# Side-chain swaps in a nanobody against a bacterial translation initiation factor

The starting design was a nanobody that sat against a helix and a neighbouring strand of its target, a bacterial translation initiation factor.

Target sequence: MKKRPTSSDGLVYSTNKNLGTAREPSTLPPQQQDLRLHLDRLKGNKEVTRIVGFVGKDADLEDLGRTLKSKCGVGGNTKDGVILLQGDHRDKVLAFLAEKGYKAKKAGG

Starting nanobody: QVQLQESGGGLVQAGGSLRLSCAASGYTFGIHYMGWYRQAPGKEREFVAAIKRDGSTEYADSVKGRFTISRDNAKNTVYLQMNSLKPEDTAVYYCAALAERDDYYYLYWGQGTQVTVSS

In silico complex, binder last:
Amino acid sequence: MKKRPTSSDGLVYSTNKNLGTAREPSTLPPQQQDLRLHLDRLKGNKEVTRIVGFVGKDADLEDLGRTLKSKCGVGGNTKDGVILLQGDHRDKVLAFLAEKGYKAKKAGG
Amino acid sequence: QVQLQESGGGLVQAGGSLRLSCAASGYTFGIHYMGWYRQAPGKEREFVAAIKRDGSTEYADSVKGRFTISRDNAKNTVYLQMNSLKPEDTAVYYCAALAERDDYYYLYWGQGTQVTVSS
């Protein structure tokens, strides 16, 4: 039994859905971003690098995610404003982000 | 802050070797890795090689098997041994360090050293 359906929880911002979609935020220049990198440790010694805090269009986030996957040589995806990369690649990602002028830090532990 | 000083560049014939050095000073405890980038005239700066605090290394595909990065921990110095040099390796080589300051990570750059490979 599903405890909580996503769209039928009783409060839906459907009245603003087109407005929100039509008004994607402009992508901030890298210097105005404040990205945070988390290392998520999963079952079986699996690790995921999670990058959060991007402000901008979904297409620009997906482009960044694709570039990071290529630089790290790993699988991953982009969803819900977050880039996920297989493995612990925080240092390589931080170096790339710093090279491109992003502000970024490790968060959590 | 981190200061980086490169040395060892120069002119060499194709097939030859050079060894670059980069000494770090200042806030060296914040350095998470050091490495080398290069920039040929009219091209973007590109990654060459890096060595992390734990000793692991990474290389650009174009230099694998020819270049070796190493580190002298006692001197906060990294080296790039460049063998079997080709004219396309001609570039200004920049030392870089990724360092944490106030919880944020920054990439610091040296002044660069010219490597010219003649045919």

Numbering runs sequentially along each chain, without an antibody scheme. Along the target helix, binder Y33 (CDR1) touched A95 and binder E58 (CDR2) formed a salt bridge with K92. From CDR3, L98 rested on target L94 and A95, and L107 on target A98 and E99, while Y104 and Y105 lay along the target's A104–K106 strand.

Every structure here, and every shift in binding, is a computational estimate rather than a measurement. Each candidate was built on and compared with the incumbent, the best design up to then.

## 1. Y104→E

Against the target, Y104→E made for a worse predicted binder. The tyrosine had hydrogen-bonded to target D34 and leaned on target K103, A104 and K105. The glutamate variant could not be placed reliably, but losing the ring and bringing an acid near D34 were both plausible costs.

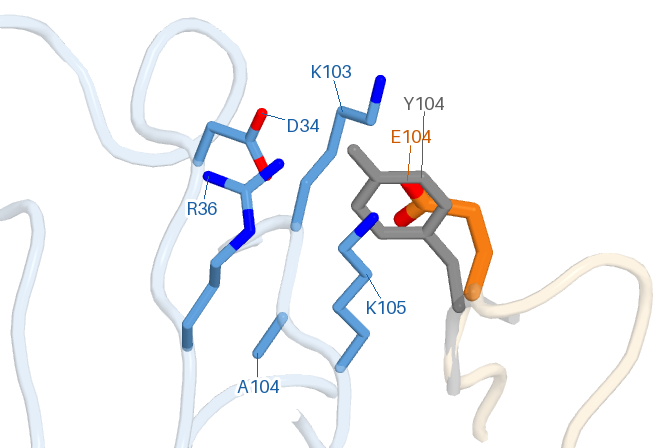
Y104→E overlaid on the incumbent's pose, with the old side chain gray, the new one orange, and target residues including D34 and K103–K105 blue. The close-ups each come from a single predicted structure, whose polar contacts are dashed; the text follows the consensus of the predictions, so the two can differ.

## 2. L98→Y

Here's the takeaway for L98→Y: predicted binding deteriorated. Leucine had made nonpolar contact with target L94 and A95. Tyrosine may have been too bulky against the helix, though its position was uncertain.

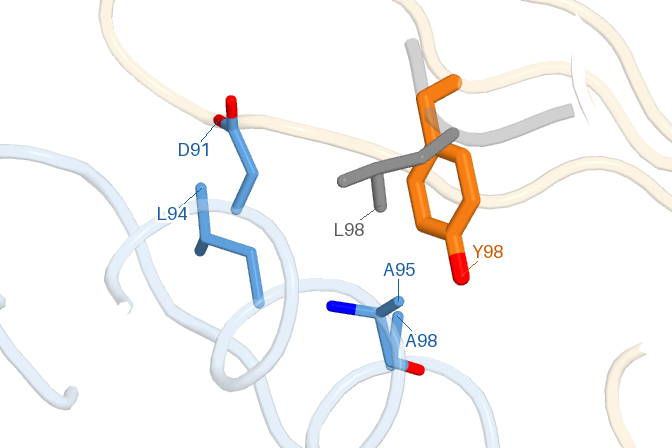
L98→Y beside target D91, L94, A95 and A98.

## 3. Y104→R

Modelled binding under Y104→R was impaired. Arginine could in principle pair with target D34, yet no dependable arrangement emerged. A complementary charge apparently could not replace the ring's fit along the target strand.

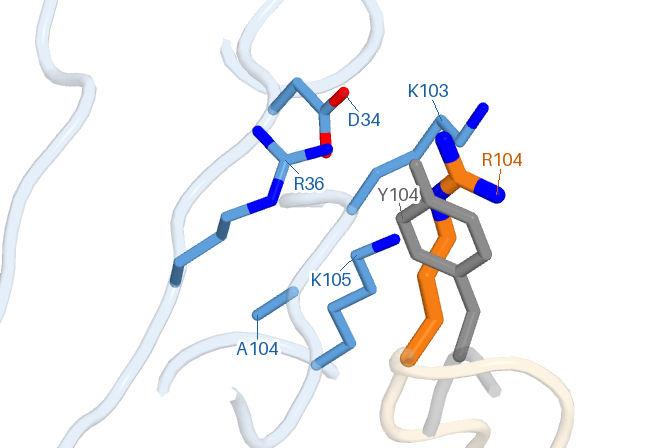
Y104→R on the incumbent's pose, near target D34, R36 and K103–K105.

## 4. Y104→K

Y104→K was predicted to destabilize the complex. Lysine offered a flexible chain where a flat ring had met target K103 and K105, and those like charges may have repelled it. The model left the geometry unresolved.

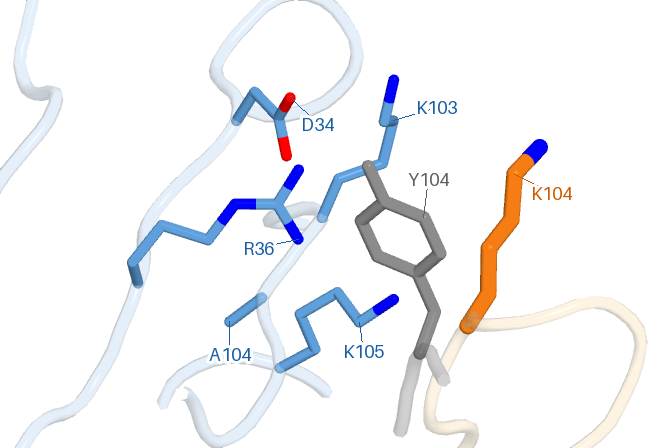
Y104→K with target D34, R36 and K103–K105.

## 5. D103→E/Y105→E

D103→E/Y105→E gave a binder expected to be weaker. Binder D103 had only grazed the target strand, whereas Y105 had pressed against target L94, K105 and K106 and shared a backbone hydrogen bond with target A104. Losing that ring seemed the likelier cause, but the swaps came together and yielded no trustworthy structure.

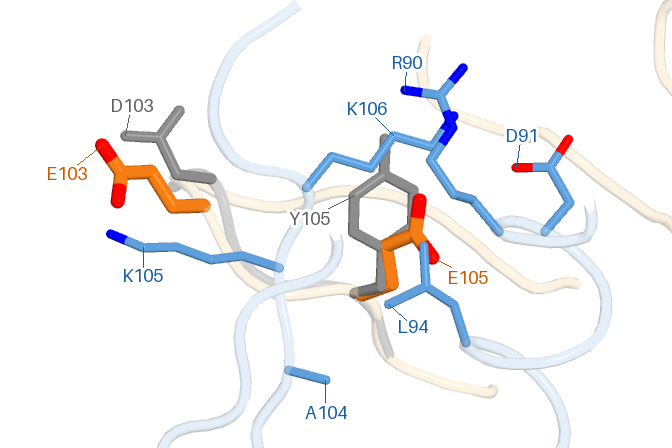
D103→E/Y105→E on the incumbent's pose, by target L94 and A104–K106.

## 6. Y105→H

The takeaway for Y105→H was that computed binding declined. Histidine kept a ring and the backbone groups that had paired with target A104, but its placement was unclear. Being smaller and more polar, it probably covered target L94 and the nearby lysine stems less well.

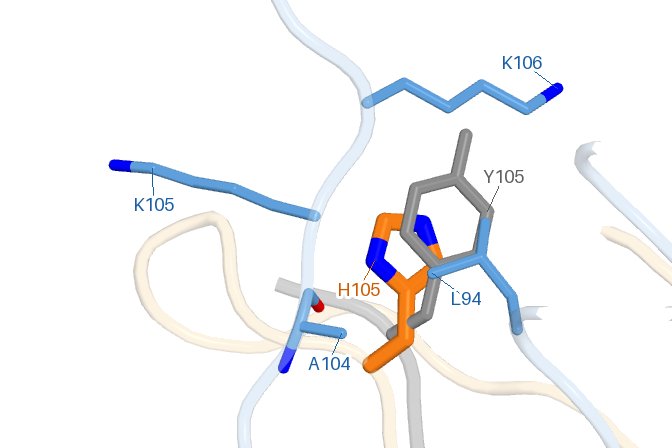
Y105→H against target L94 and A104–K106.

## 7. Y33→R

Predicted binding under Y33→R was improved, making this candidate the incumbent. Tyrosine had rested on target A95, while arginine only brushed target D91 and A95. Attraction to D91 was possible, but such light contacts did not explain the gain.

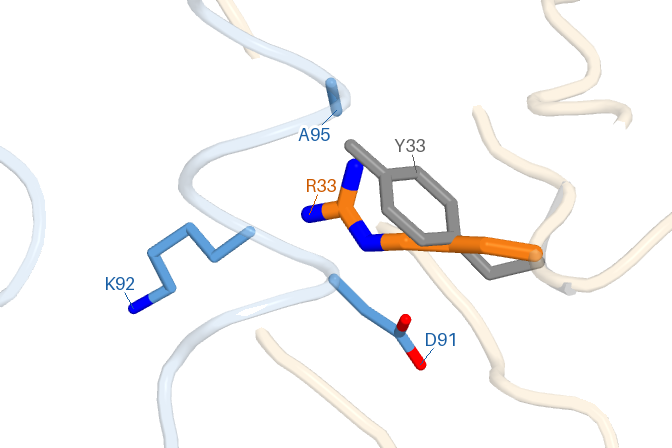
Y33→R near target D91, K92 and A95.

## 8. E58→W

The computed outcome of E58→W was a greatly destabilized complex. Glutamate had formed a salt bridge with target K92, which a bulky, neutral indole cannot do. That loss was the likely cause, although no reliable pose showed it.

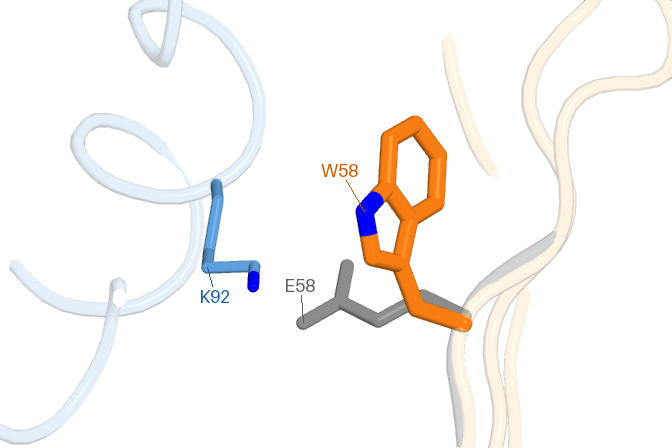
E58→W on the incumbent's pose, beside target K92.

## 9. D103→Q

Against the target, D103→Q made for a better predicted binder, and it was carried forward with R33. Aspartate had skimmed target A104, K105 and K106, while glutamine settled against K105. Its longer, neutral side chain may have fitted the lysine's hydrocarbon stem better.

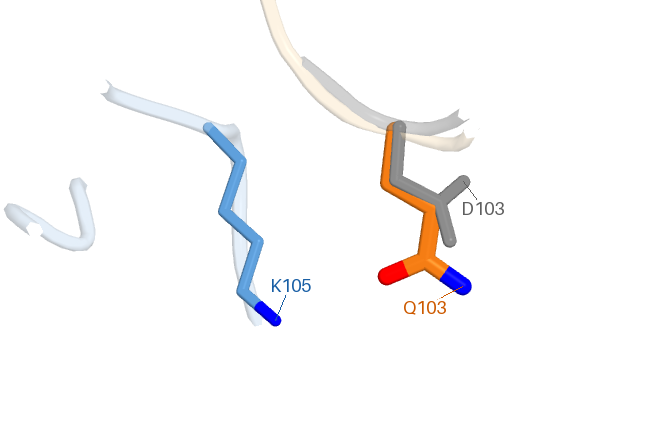
D103→Q next to target K105.

## 10. E58→Y

Here's the takeaway for E58→Y: modelled binding deteriorated sharply. Glutamate had both touched target K92 and paired with its charge, whereas the tyrosine variant found no convincing fit. As with tryptophan, aromatic surface seemed a poor substitute for an acid.

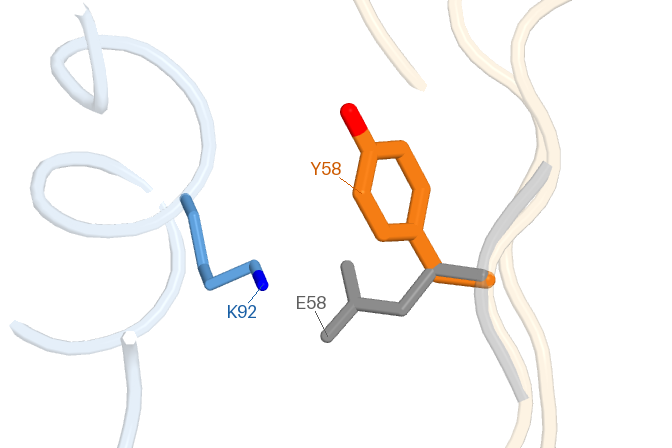
E58→Y on the incumbent's pose, with target K92.

## 11. Y104→V

Predicted binding under Y104→V was severely impaired. Valine had no hydroxyl for target D34 and little reach toward target K103–K105. Its placement was uncertain, but hydrophobicity alone appeared insufficient here.

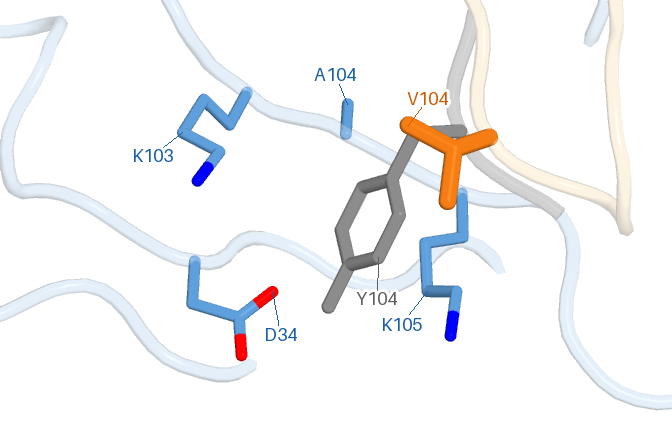
Y104→V among target D34 and K103–K105.

## 12. Y104→D

Y104→D strongly destabilized the modelled complex, leaving no well-defined pose. A short acid probably gave up the ring's contact with the target strand while repelling target D34, the tyrosine's hydrogen-bond partner.

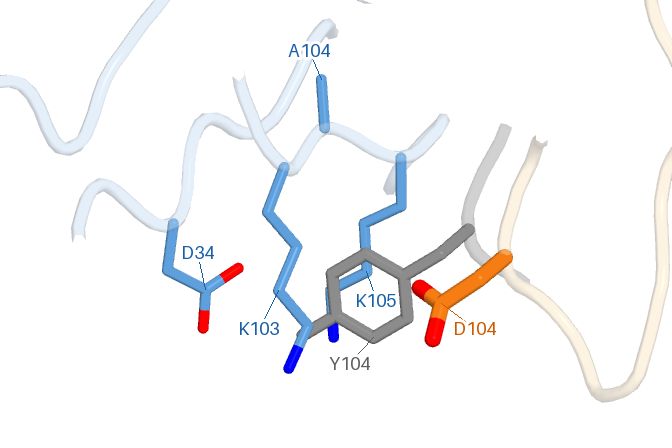
Y104→D on the incumbent's pose, near target D34 and K103–K105.

## 13. L98→Y

L98→Y, now alongside binder R33 and Q103, made for a far worse predicted binder. Leucine had still sat on target L94 and A95, and tyrosine again could not be positioned with confidence. The changes elsewhere had apparently made no room for it.

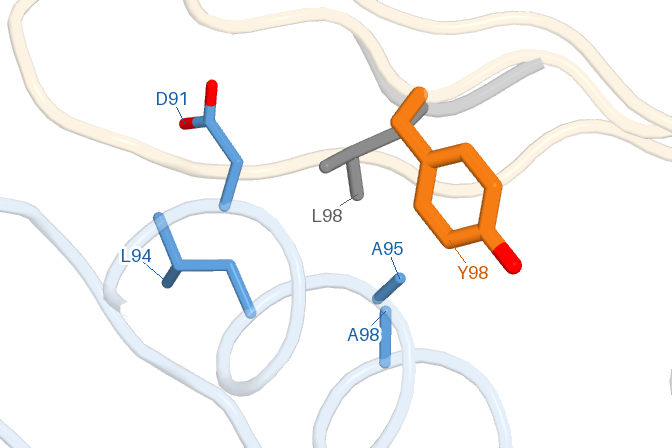
L98→Y on the incumbent's pose, by target D91, L94, A95 and A98.

## 14. R33→W/L98→T

The takeaway for R33→W/L98→T was a steep fall in predicted binding. In the incumbent, both residues had lain against target A95, with the leucine also reaching target L94. Tryptophan removed a charge and threonine shrank a nonpolar contact. Either could have hurt, and the uncertain structure did not separate them.

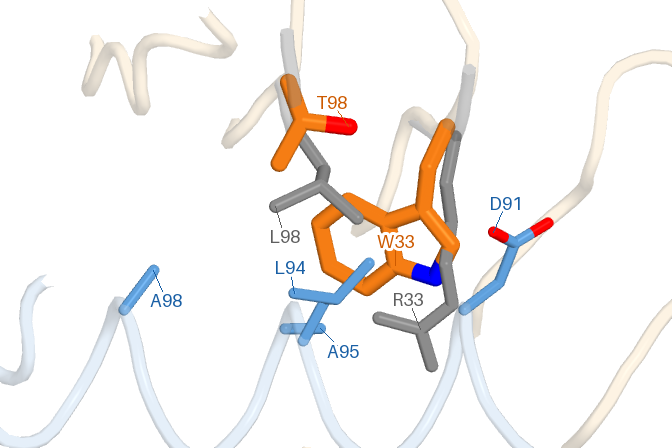
R33→W/L98→T on the incumbent's pose, with target D91, L94, A95 and A98.

## 15. K52→E/E58→D

Computed binding under K52→E/E58→D was greatly improved, and both CDR2 swaps joined the incumbent. The shorter D58 kept the contact and salt bridge with target K92. Binder K52 had touched target D91, whereas E52 put a like charge near it, which would ordinarily be unfavorable.

Elsewhere, binder R33 gained contact with target K92, binder L98 with target D91, and binder Y105 regained target K105. The nanobody may have seated more snugly, but neither swap could be credited alone.

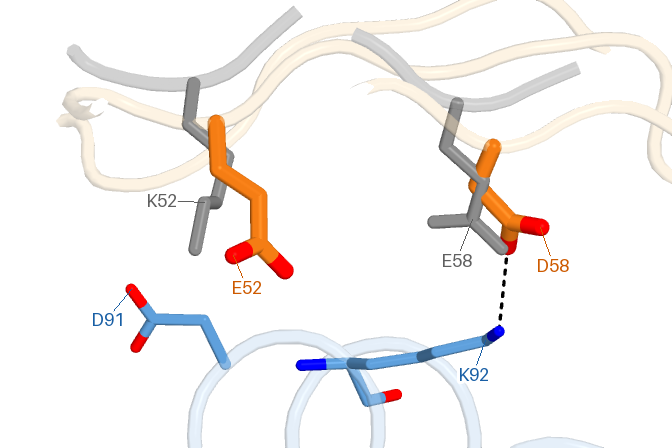
K52→E/E58→D beside target D91 and K92.

## 16. Y104→E

The predicted outcome of Y104→E on this incumbent was a much less stable complex. Tyrosine had kept its hydrogen bond to target D34 and its contacts with target K103–K105, and glutamate again gave no credible pose. The revised CDR2 apparently could not compensate.

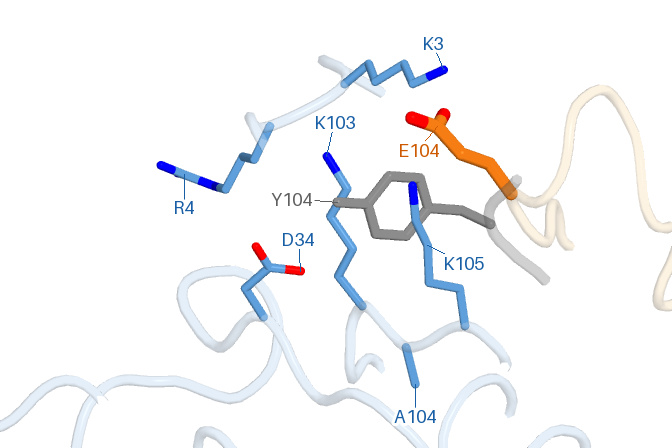
Y104→E with target K3, R4, D34 and K103–K105.

## 17. L98→K/L107→F

L98→K/L107→F made for a far weaker binder in the prediction. Binder L98 had covered target D91, L94 and A95, and binder L107 had met target A98 and E99. Lysine may have buried a charge, or phenylalanine may have crowded the helix. Without a reliable structure or the single swaps, the cause stayed open.

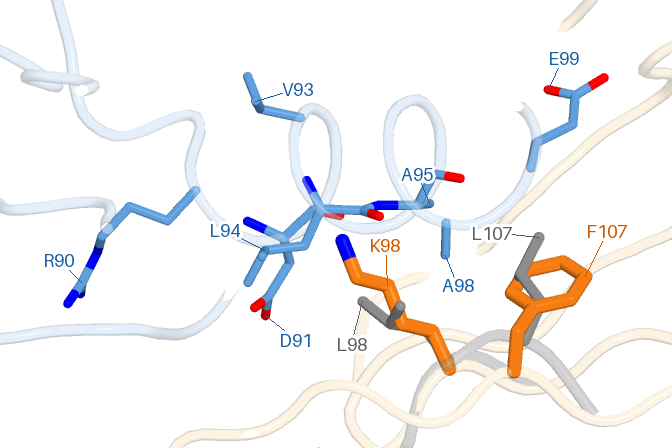
L98→K/L107→F on the incumbent's pose, along target D91, L94, A95, A98 and E99.

## What the predictions favor

The best design was candidate 15, carrying Y33→R/K52→E/E58→D/D103→Q. It was predicted to bind far better than the start, with a confidently modelled interface.

Final sequence: QVQLQESGGGLVQAGGSLRLSCAASGYTFGIHRMGWYRQAPGKEREFVAAIERDGSTDYADSVKGRFTISRDNAKNTVYLQMNSLKPEDTAVYYCAALAERDQYYYLYWGQGTQVTVSS

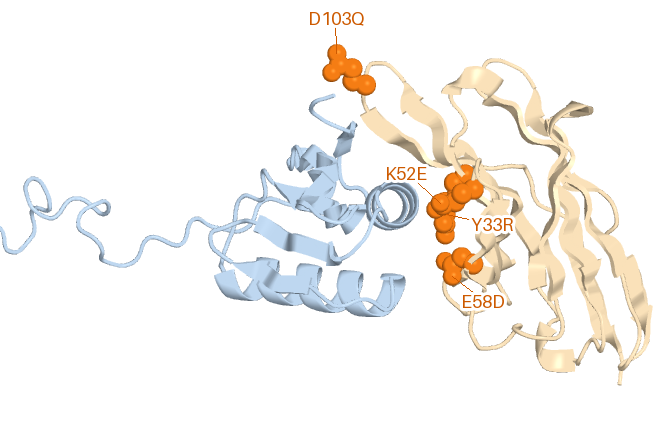
The whole final complex, with the target pale blue, the binder pale orange and the side chains that differ from the start as orange spheres.

Along the target strand, the predictions favored two binder tyrosines: Y104, combining a broad ring with a hydrogen bond to target D34, and Y105, covering target L94 and pairing with the strand's backbone. On the helix, they favored leucine at binder 98 and an acid at binder 58 facing target K92, best as aspartate together with binder E52. Binder L107 and framework Y37 both met target E99, though neither was tested alone. Arginine at binder 33 and glutamine at binder 103 each helped, for less obvious structural reasons.

The swaps to avoid in the binder, by these predictions, were charged residues or valine at 104, histidine at 105, tyrosine at 98, and aromatics in place of the acid at 58.